# Fitting a nanobody to a DUF2642 strand edge

An exposed β-strand edge poses a particular chemical problem: its backbone groups need hydrogen-bond partners in register, while the partner's side chains must suit both greasy and polar neighbours. Here that edge belongs to a DUF2642 domain-containing protein from a Syntrophomonadaceae bacterium, and the binder is a nanobody (VHH). Binding was never measured, so every structure and outcome here is a computed prediction.

Target: MDGRRLFTLLLLLILIRSKSQPLPNPDLPPAPMKFGDHLLTLINHQVTVHTTSSSSFQGILTAVNPDFLTLSQRVNPPQAAFIPLHMIAAVTVSVPQLFSPE

Starting nanobody: EVQLVESGGGLVQPGGSLRLSCAASGFNISFYSIAWFRQAPGKEREGVSGINTFRGTTYYADSVKGRFTISSDNAKNTVYLQMNSLRPEDTAVYYCAREEIVIYADGSVREMEYWGKGTLVTVSS

Predicted complex (target, then binder):
């Protein structure tokens, strides 16, 4: 496995967290990274959305807002799926091929 | 349950050819990237080739570029590695794998890996 691309993907996810940012309010502990903030880093990536009811939806993540996300599904005919964030248990993204970067 | 099963390995003379198969079950390969890795005795596992079956994009390690071809048959849920002009240094156990990052609703992140058991390729005169 080409560790450069995997390291870059993992580093991007970590750096988007608030770990490297100063605390906006020093009287409060650092907040955990919110789920929606992670999803914003995945715009235009191929993802699988796993719901709390054990259903899954696959497609390109095209939009994220506080209430829902949008997937573009390449089915026949093409479809968009709108999934409320409160119904989501997890989102999976396939790691891009990380060897022989061209 | 996600499963990957490699097949097609064997003994071949230098210059010969083999086609490896990676049969997937428990998921649809048309929405994932699948890659081939190999591990020779006493060496670390290394990437060989990969395919994003949704976009059709392919990748090759420099050591196999021009000799190996990765492809998929989405209807059979199977990824192939055509290996031509084989050399003794291609001798290894070949694995197919699906790697992913999982982001949970609580904000936690995990790396998940799904590997087959491998198929042995021996290139020897």

Numbering is sequential along each chain and follows no antibody scheme. At the start, CDR3 pairs with the target's strand from Ala89 to Val95 and reaches the helix bearing Phe35, His38 and Leu42. CDR1 and CDR2 lie around the target's Gln46. Each step applies swaps to the incumbent, the best design so far, and is compared with it.

## CDR1 and CDR3 along the strand

Step 1 is F31T/G107M. The binder's Phe31 rests on the target's Gln58 and makes a backbone hydrogen bond to Gln46, while Gly107 bonds through its backbone to the target's His38. The result is a large predicted loss. The model cannot place this variant with confidence, so contacts offer no explanation and neither swap can be singled out.

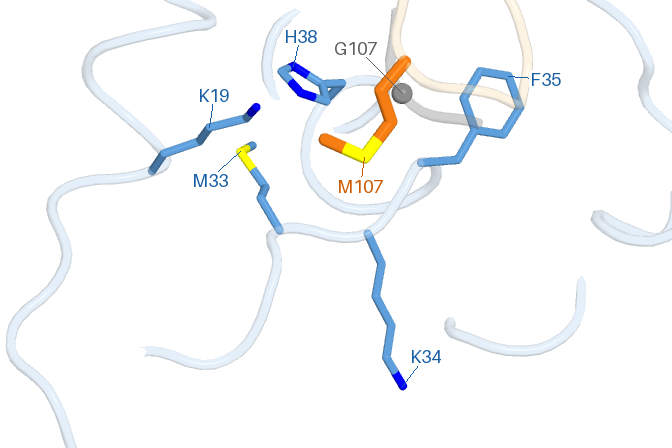
G107M near target Met33, Phe35 and His38, with the old side chain gray, the new one orange and target residues blue. In every panel, a dashed line is a polar contact in that particular model; the discussion ignores those that don't recur across predictions.

Step 2 makes S33N/E100D. The binder's Ser33 only grazes the target's Ser94, and Glu100 lies against its Thr92. This brings a predicted gain, and both swaps carry forward. Asn33 packs on the target's Ser94 and hydrogen-bonds to it and to the Val95 backbone, while Asp100 retains the Thr92 contact. The binder's Glu113 also gains a salt bridge to the target's Arg4. An amide plausibly reaches strand partners that serine cannot, though its contribution is not isolated.

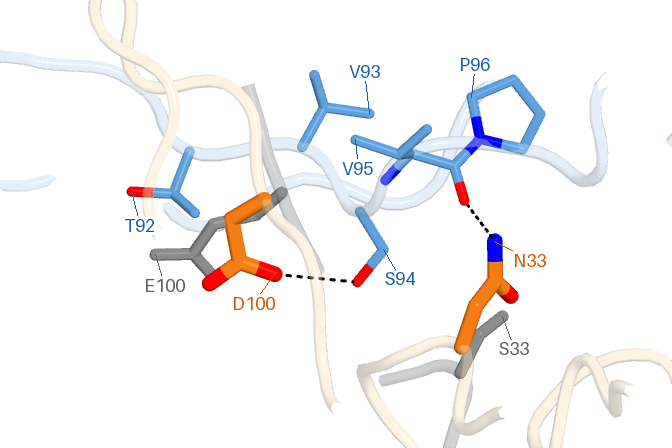
S33N/E100D beside the target stretch from Thr92 to Pro96.

Step 3 tries E99H/V102T. The binder's Glu99 forms a salt bridge with the target's Arg4 and both pairs with and packs against Val95; Val102 skims target residues Ala90 to Thr92. The pair earns a predicted gain and joins the incumbent. In a shifted pose, His99 gives up the salt bridge, keeps Val95 and adds the target's Gln97. Thr102 hydrogen-bonds to the target's Thr92, and Asn33 now leans on its Val95 and Pro96. Threonine may suit this spot because it keeps valine's strand-friendly branching while offering a hydroxyl to a polar neighbour.

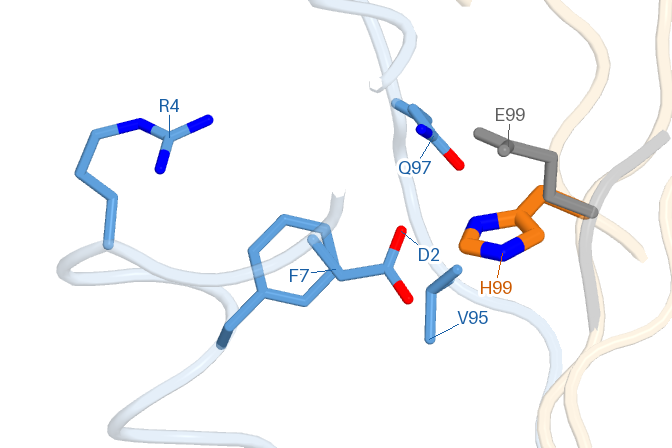
E99H with target Arg4, Val95 and Gln97.

## The flanks and the CDR3 tip

In step 4, Y32L/Y59D replaces two binder tyrosines. Tyr32 hydrogen-bonds to the target's Thr48 and Gln58 and packs on Ser94, while Tyr59 sits on the target's Pro96. The prediction is essentially unchanged, so the incumbent stays. Leu32 keeps only Ser94, and Asp59 meets the target's Phe99. As the pose moves, the binder's Phe31 picks up the target's Gly59 and Gln73, which may help offset the missing bonds.

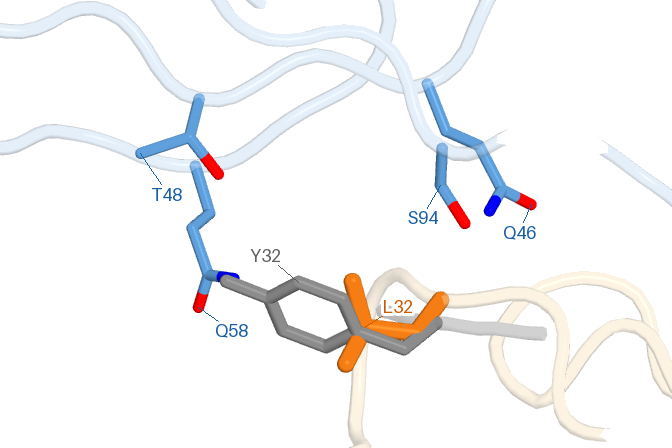
Y32L among target Gln46, Thr48, Gln58 and Ser94.

Step 5, A105L/G107E, enlarges the CDR3 tip. The binder's Ala105 pairs with and packs on the target's Ala89; Gly107 now just brushes its Met33 and His38. A predicted loss follows. Both new side chains reach the target's Phe35, and Glu107 also meets Lys34, but the pose shifts and the binder's Ile103 leaves the target's Leu42. Extra bulk may reseat the loop unfavorably despite the new contacts.

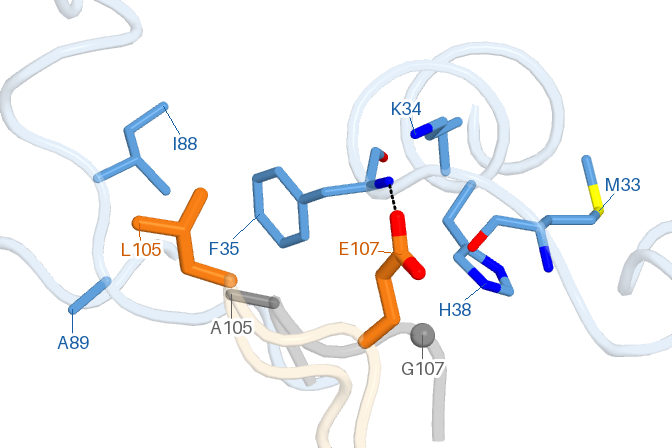
A105L/G107E near target Lys34, Phe35, His38 and Ala89.

Step 6 combines Y59L/D100E, at binder positions touching the target's Pro96 and Thr92 respectively. The model returns a predicted loss. Leu59 moves to the target's Leu98, and Glu100 still touches Thr92, but in the altered pose the binder's Asn33 loses a hydrogen bond to the target's Ser94 and its packing on Val95. The shorter acid may fit better beside the strand, although the tyrosine swap could equally be responsible.

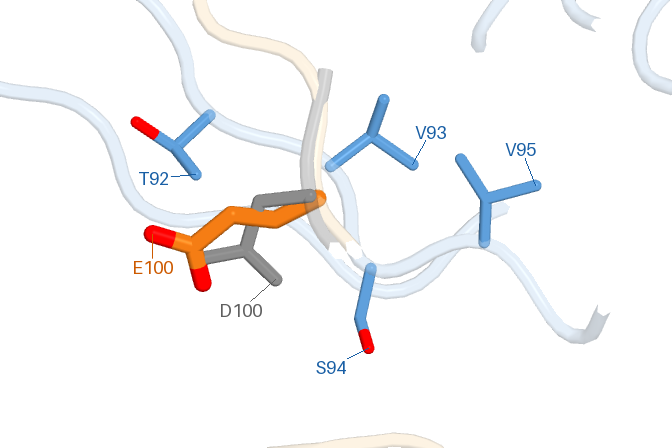
D100E alongside target Thr92 through Val95.

## The hydrophobic face of CDR3

Step 7 is I101F/I103Y. The binder's Ile101 pairs with the target's Val93 and packs on Val93 and Val95. Ile103 pairs with the target's Val91 and nestles against Phe35, His38 and Leu42. The aromatic pair comes out as a predicted loss. Backbone pairing survives, but the pose shifts and both rings reach the target's Ile16, with Phe101 giving up Val93 packing and Tyr103 giving up Phe35. One or both rings may be too bulky here.

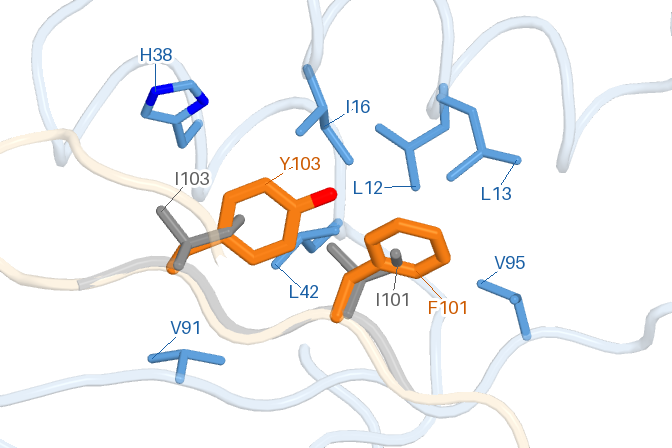
I101F/I103Y with target Leu13, Ile16, His38, Leu42, Val91 and Val95.

Step 8, I101M/I103V, changes the same isoleucines, which face the target's strand valines and helix. There is no clear predicted gain or loss, and the incumbent stands. In a shifted pose, Met101 holds the target's Val93 without Val95, and Val103 holds Phe35 and His38 without Leu42. With backbone pairing intact, this face seems to accept some variation among nonaromatic hydrophobes.

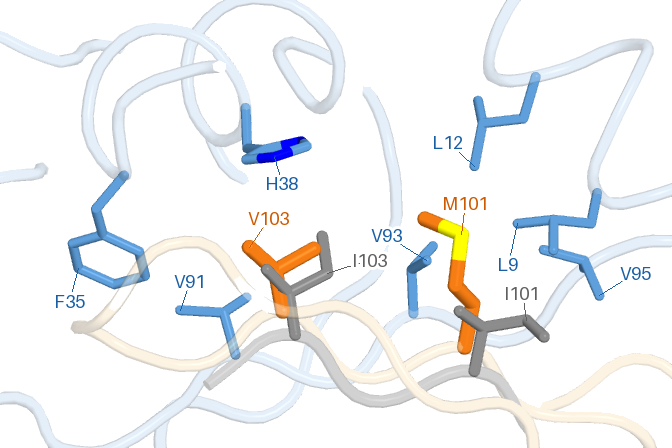
I101M/I103V near target Phe35, His38, Val91, Val93 and Val95.

## CDR2 and its partners in CDR3

Step 9 makes F54L/I101T. The binder's Phe54 covers the target's Gln46, Ile60 and Arg74, with a backbone hydrogen bond to Arg74; Ile101 lies on the target's Val93 and Val95. Together the swaps give a predicted loss. Leu54 drops Arg74, and Thr101 keeps only its backbone pairing. The binder's His99 also comes away from the target's Val95. A small polar residue facing the valines is a plausible cause, since the strand pairing frays beside it.

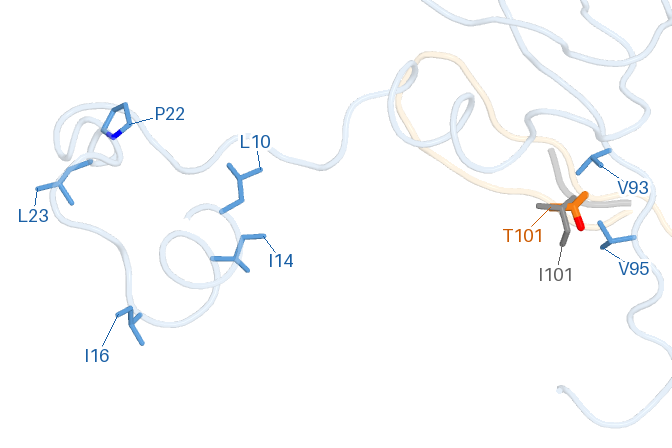
I101T with target Val93 and Val95.

Step 10 tests F54S/V109I, removing the binder's ring from the target's Gln46, Ile60 and Arg74 and enlarging Val109, which scarcely meets the target's Ile14 and His38. The outcome is a predicted tie, and neither swap is kept. Ser54 and Ile109 make only glancing contact. Phe54's packing thus appears dispensable, which strengthens the suspicion of Thr101 in step 9.

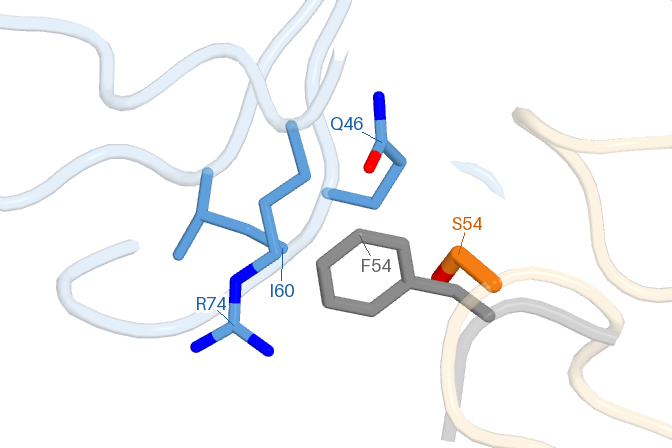
F54S opposite target Gln46, Ile60 and Arg74.

Step 11 is N52D/F54G. The binder's Asn52 lightly touches the target's Gln46, close to Phe54's patch. Again the prediction holds level and the incumbent remains. Asp52 has no stable partner, and Gly54 merely grazes the target's Arg74. This part of CDR2 seems to contribute little.

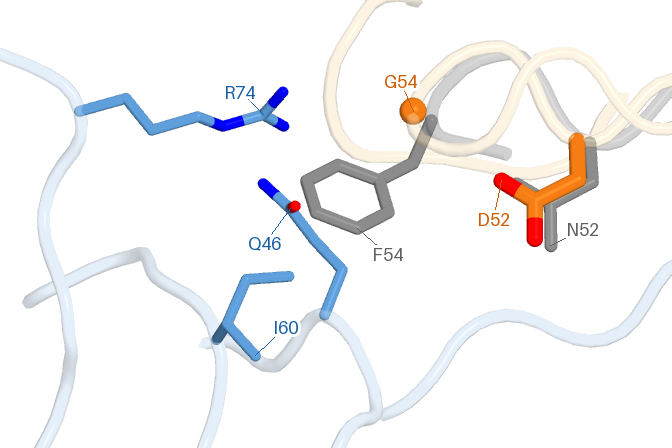
N52D/F54G by target Gln46, Ile60 and Arg74.

Step 12 brings I103L/E113I. The binder's Ile103 sits against the target's helix, while Glu113 by now only skims the target's Pro101. No appreciable change is predicted, so both swaps are set aside. Leu103 keeps the target's Phe35, His38 and Val91 but not Leu42, much as valine does, and Ile113 finds no lasting contact. Reaching Leu42 looks optional.

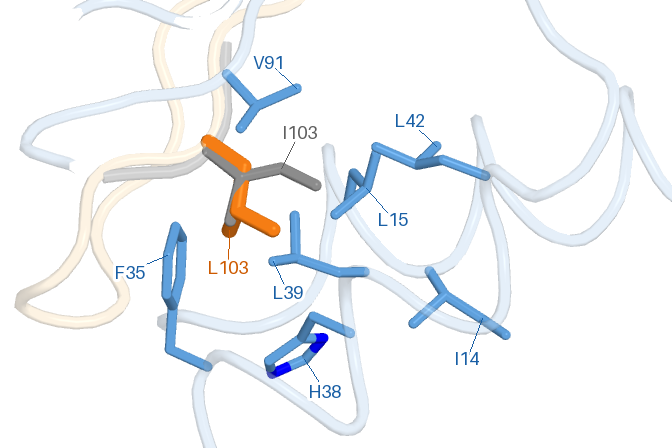
I103L among target Phe35, His38, Leu42 and Val91.

## The CDR1 aromatics and the far end of the strand

Step 13 pairs Y32L/Y104I. The binder's Tyr32 bonds to the target's Thr48 and Gln58, and Tyr104 covers its Ala90. This time there is a predicted loss. Leu32 keeps only the target's Ser94, and Ile104 hardly reaches Ala90. Y32L is tolerated alongside Y59D in step 4, so suspicion falls on losing the ring at 104, or on the combination.

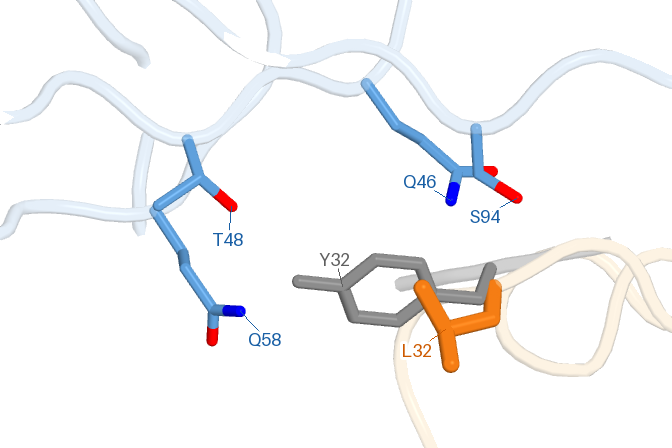
Y32L facing target Gln46, Thr48, Gln58 and Ser94.

Step 14 is Y32A/R110P, changing that same hydrogen-bonding tyrosine and a binder arginine with no regular target partner. It yields a predicted loss. Ala32 barely reaches the target, and the binder's Asn33 loses a hydrogen bond to the target's Ser94. Pro110 makes no steady contact, yet the binder's Ala105 stops packing on the target's Ala89. Either a gap at 32 or a proline-constrained CDR3 could account for this.

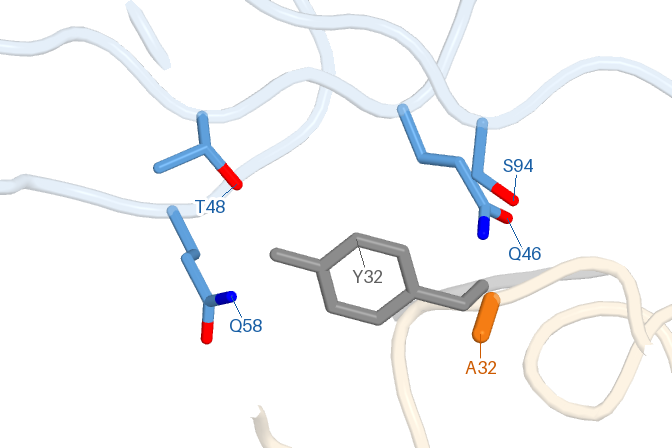
Y32A with target Gln46, Thr48, Gln58 and Ser94.

Step 15 applies I103L/A105W to binder residues paired with the target's Val91 and Ala89. The variant registers a predicted loss. Both pairings persist and Trp105 still packs on Ala89, but the pose moves. Since Leu103 is tolerated in step 12, tryptophan's bulk is the likelier problem, echoing step 5.

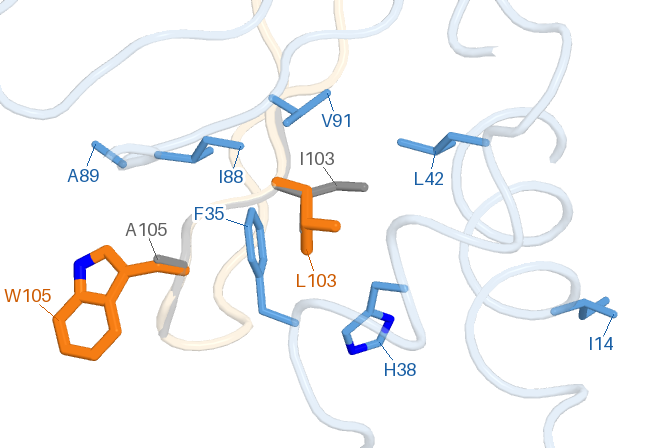
I103L/A105W near target Phe35, His38, Ala89 and Val91.

Step 16 makes Y32N/T102S. The binder's Tyr32 bonds to the target's Thr48 and Gln58, and Thr102 to its Thr92. Another predicted loss results, with a shifted pose. Ser102 keeps its bond, whereas Asn32 retains only packing on the target's Ser94. Leucine loses the same bonds in step 4 without a net cost, so they cannot be the whole explanation; reduced hydrophobic bulk at 32 or lost branching at 102 may matter.

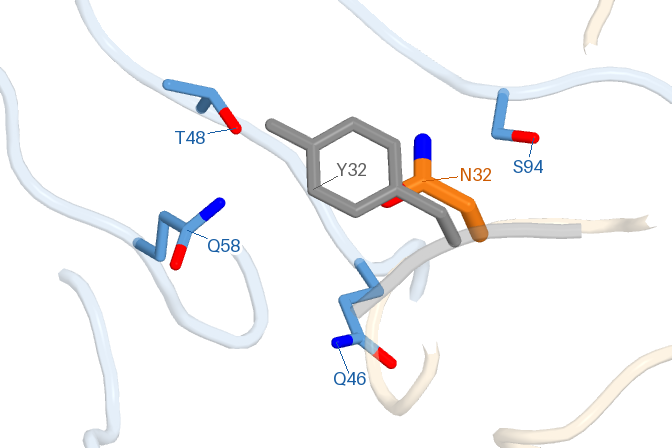
Y32N beside target Gln46, Thr48, Gln58 and Ser94.

Step 17 tries F31L/I103M, where the binder's Phe31 meets the target's Gln46 and Gln58, and Ile103 meets its helix and Val91. The swaps produce a predicted loss. Leu31 preserves the old contacts, and Met103 loses only the target's Leu42, as tolerated variants also do. The pose shifts, but contacts do not really explain the result.

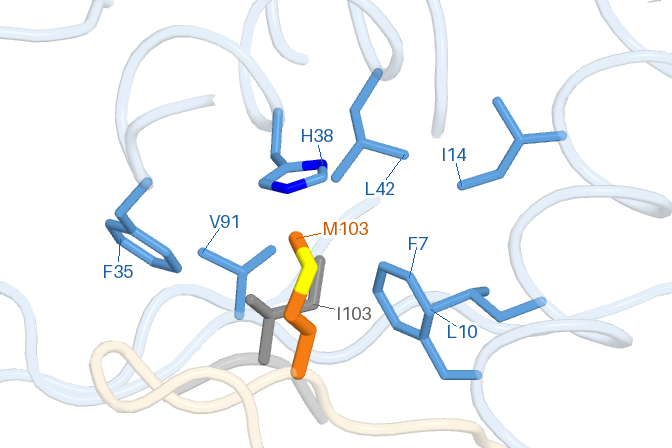
I103M with target Phe35, His38, Leu42 and Val91.

## The rim of the interface

Step 18 is R55K/E113S. The binder's Arg55 hydrogen-bonds to the backbone of the target's Asn44, and Glu113 is in marginal contact with its Pro101. The outcome is a predicted gain, and both swaps are adopted. Lys55 only brushes Asn44, and Ser113 has no steady partner. Contacts are shed here, so they do not explain the gain; removing a negative charge might help, but that is conjecture.

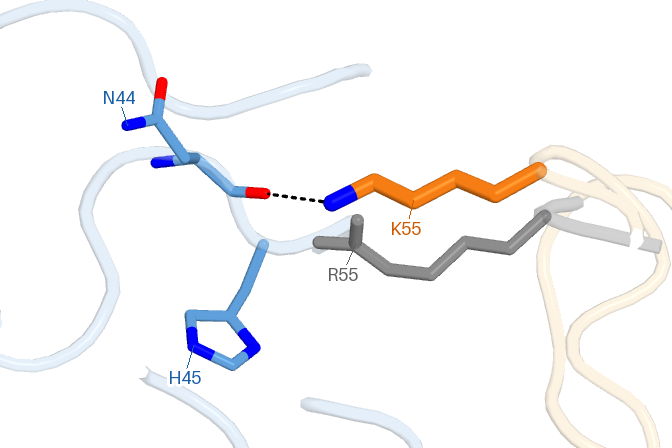
R55K next to target Asn44 and His45.

## The whole interface

The best design overall carries S33N/R55K/E99H/E100D/V102T/E113S. It represents a large predicted gain over the start, with moderate confidence in its modelled interface.

Final nanobody: EVQLVESGGGLVQPGGSLRLSCAASGFNISFYNIAWFRQAPGKEREGVSGINTFKGTTYYADSVKGRFTISSDNAKNTVYLQMNSLRPEDTAVYYCARHDITIYADGSVREMSYWGKGTLVTVSS

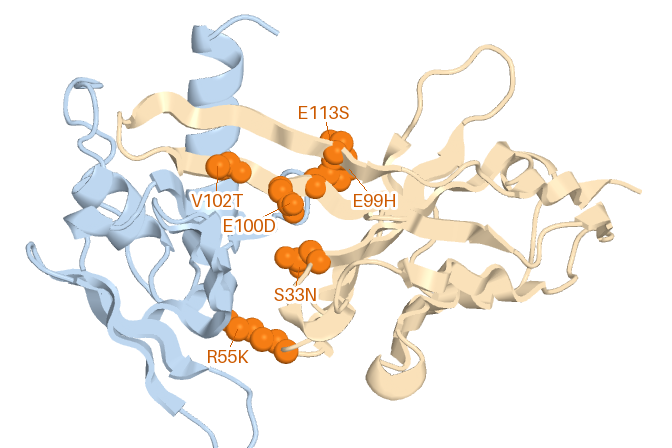
The final complex, with the target pale blue, the binder pale orange and side chains that differ from the start shown as orange spheres.

The predictions favor a CDR3 that extends the target's sheet, with binder residues 99, 101, 103 and 105 pairing with the target's Val95, Val93, Val91 and Ala89. They prefer nonaromatic hydrophobes at binder positions 101 and 103, facing the target's valines and its Phe35 and His38. Across the strand, the favored design offers Asp100 and Thr102 to the target's Thr92 and lays Tyr104 over its Ala90. Near the target's Ser94 to Gln97, it uses Asn33 and His99.

In CDR1, the predictions support keeping Phe31 and a sizeable side chain at 32, preferably tyrosine, against the target's Gln46, Gln58 and Ser94. Binder position 54 is permissive despite its visible packing.

Because swaps come in pairs, the cautions are inferences. The predictions disfavor bulk at binder positions 105 and 107, aromatic rings at 101 and 103 together, and a small polar residue at 101.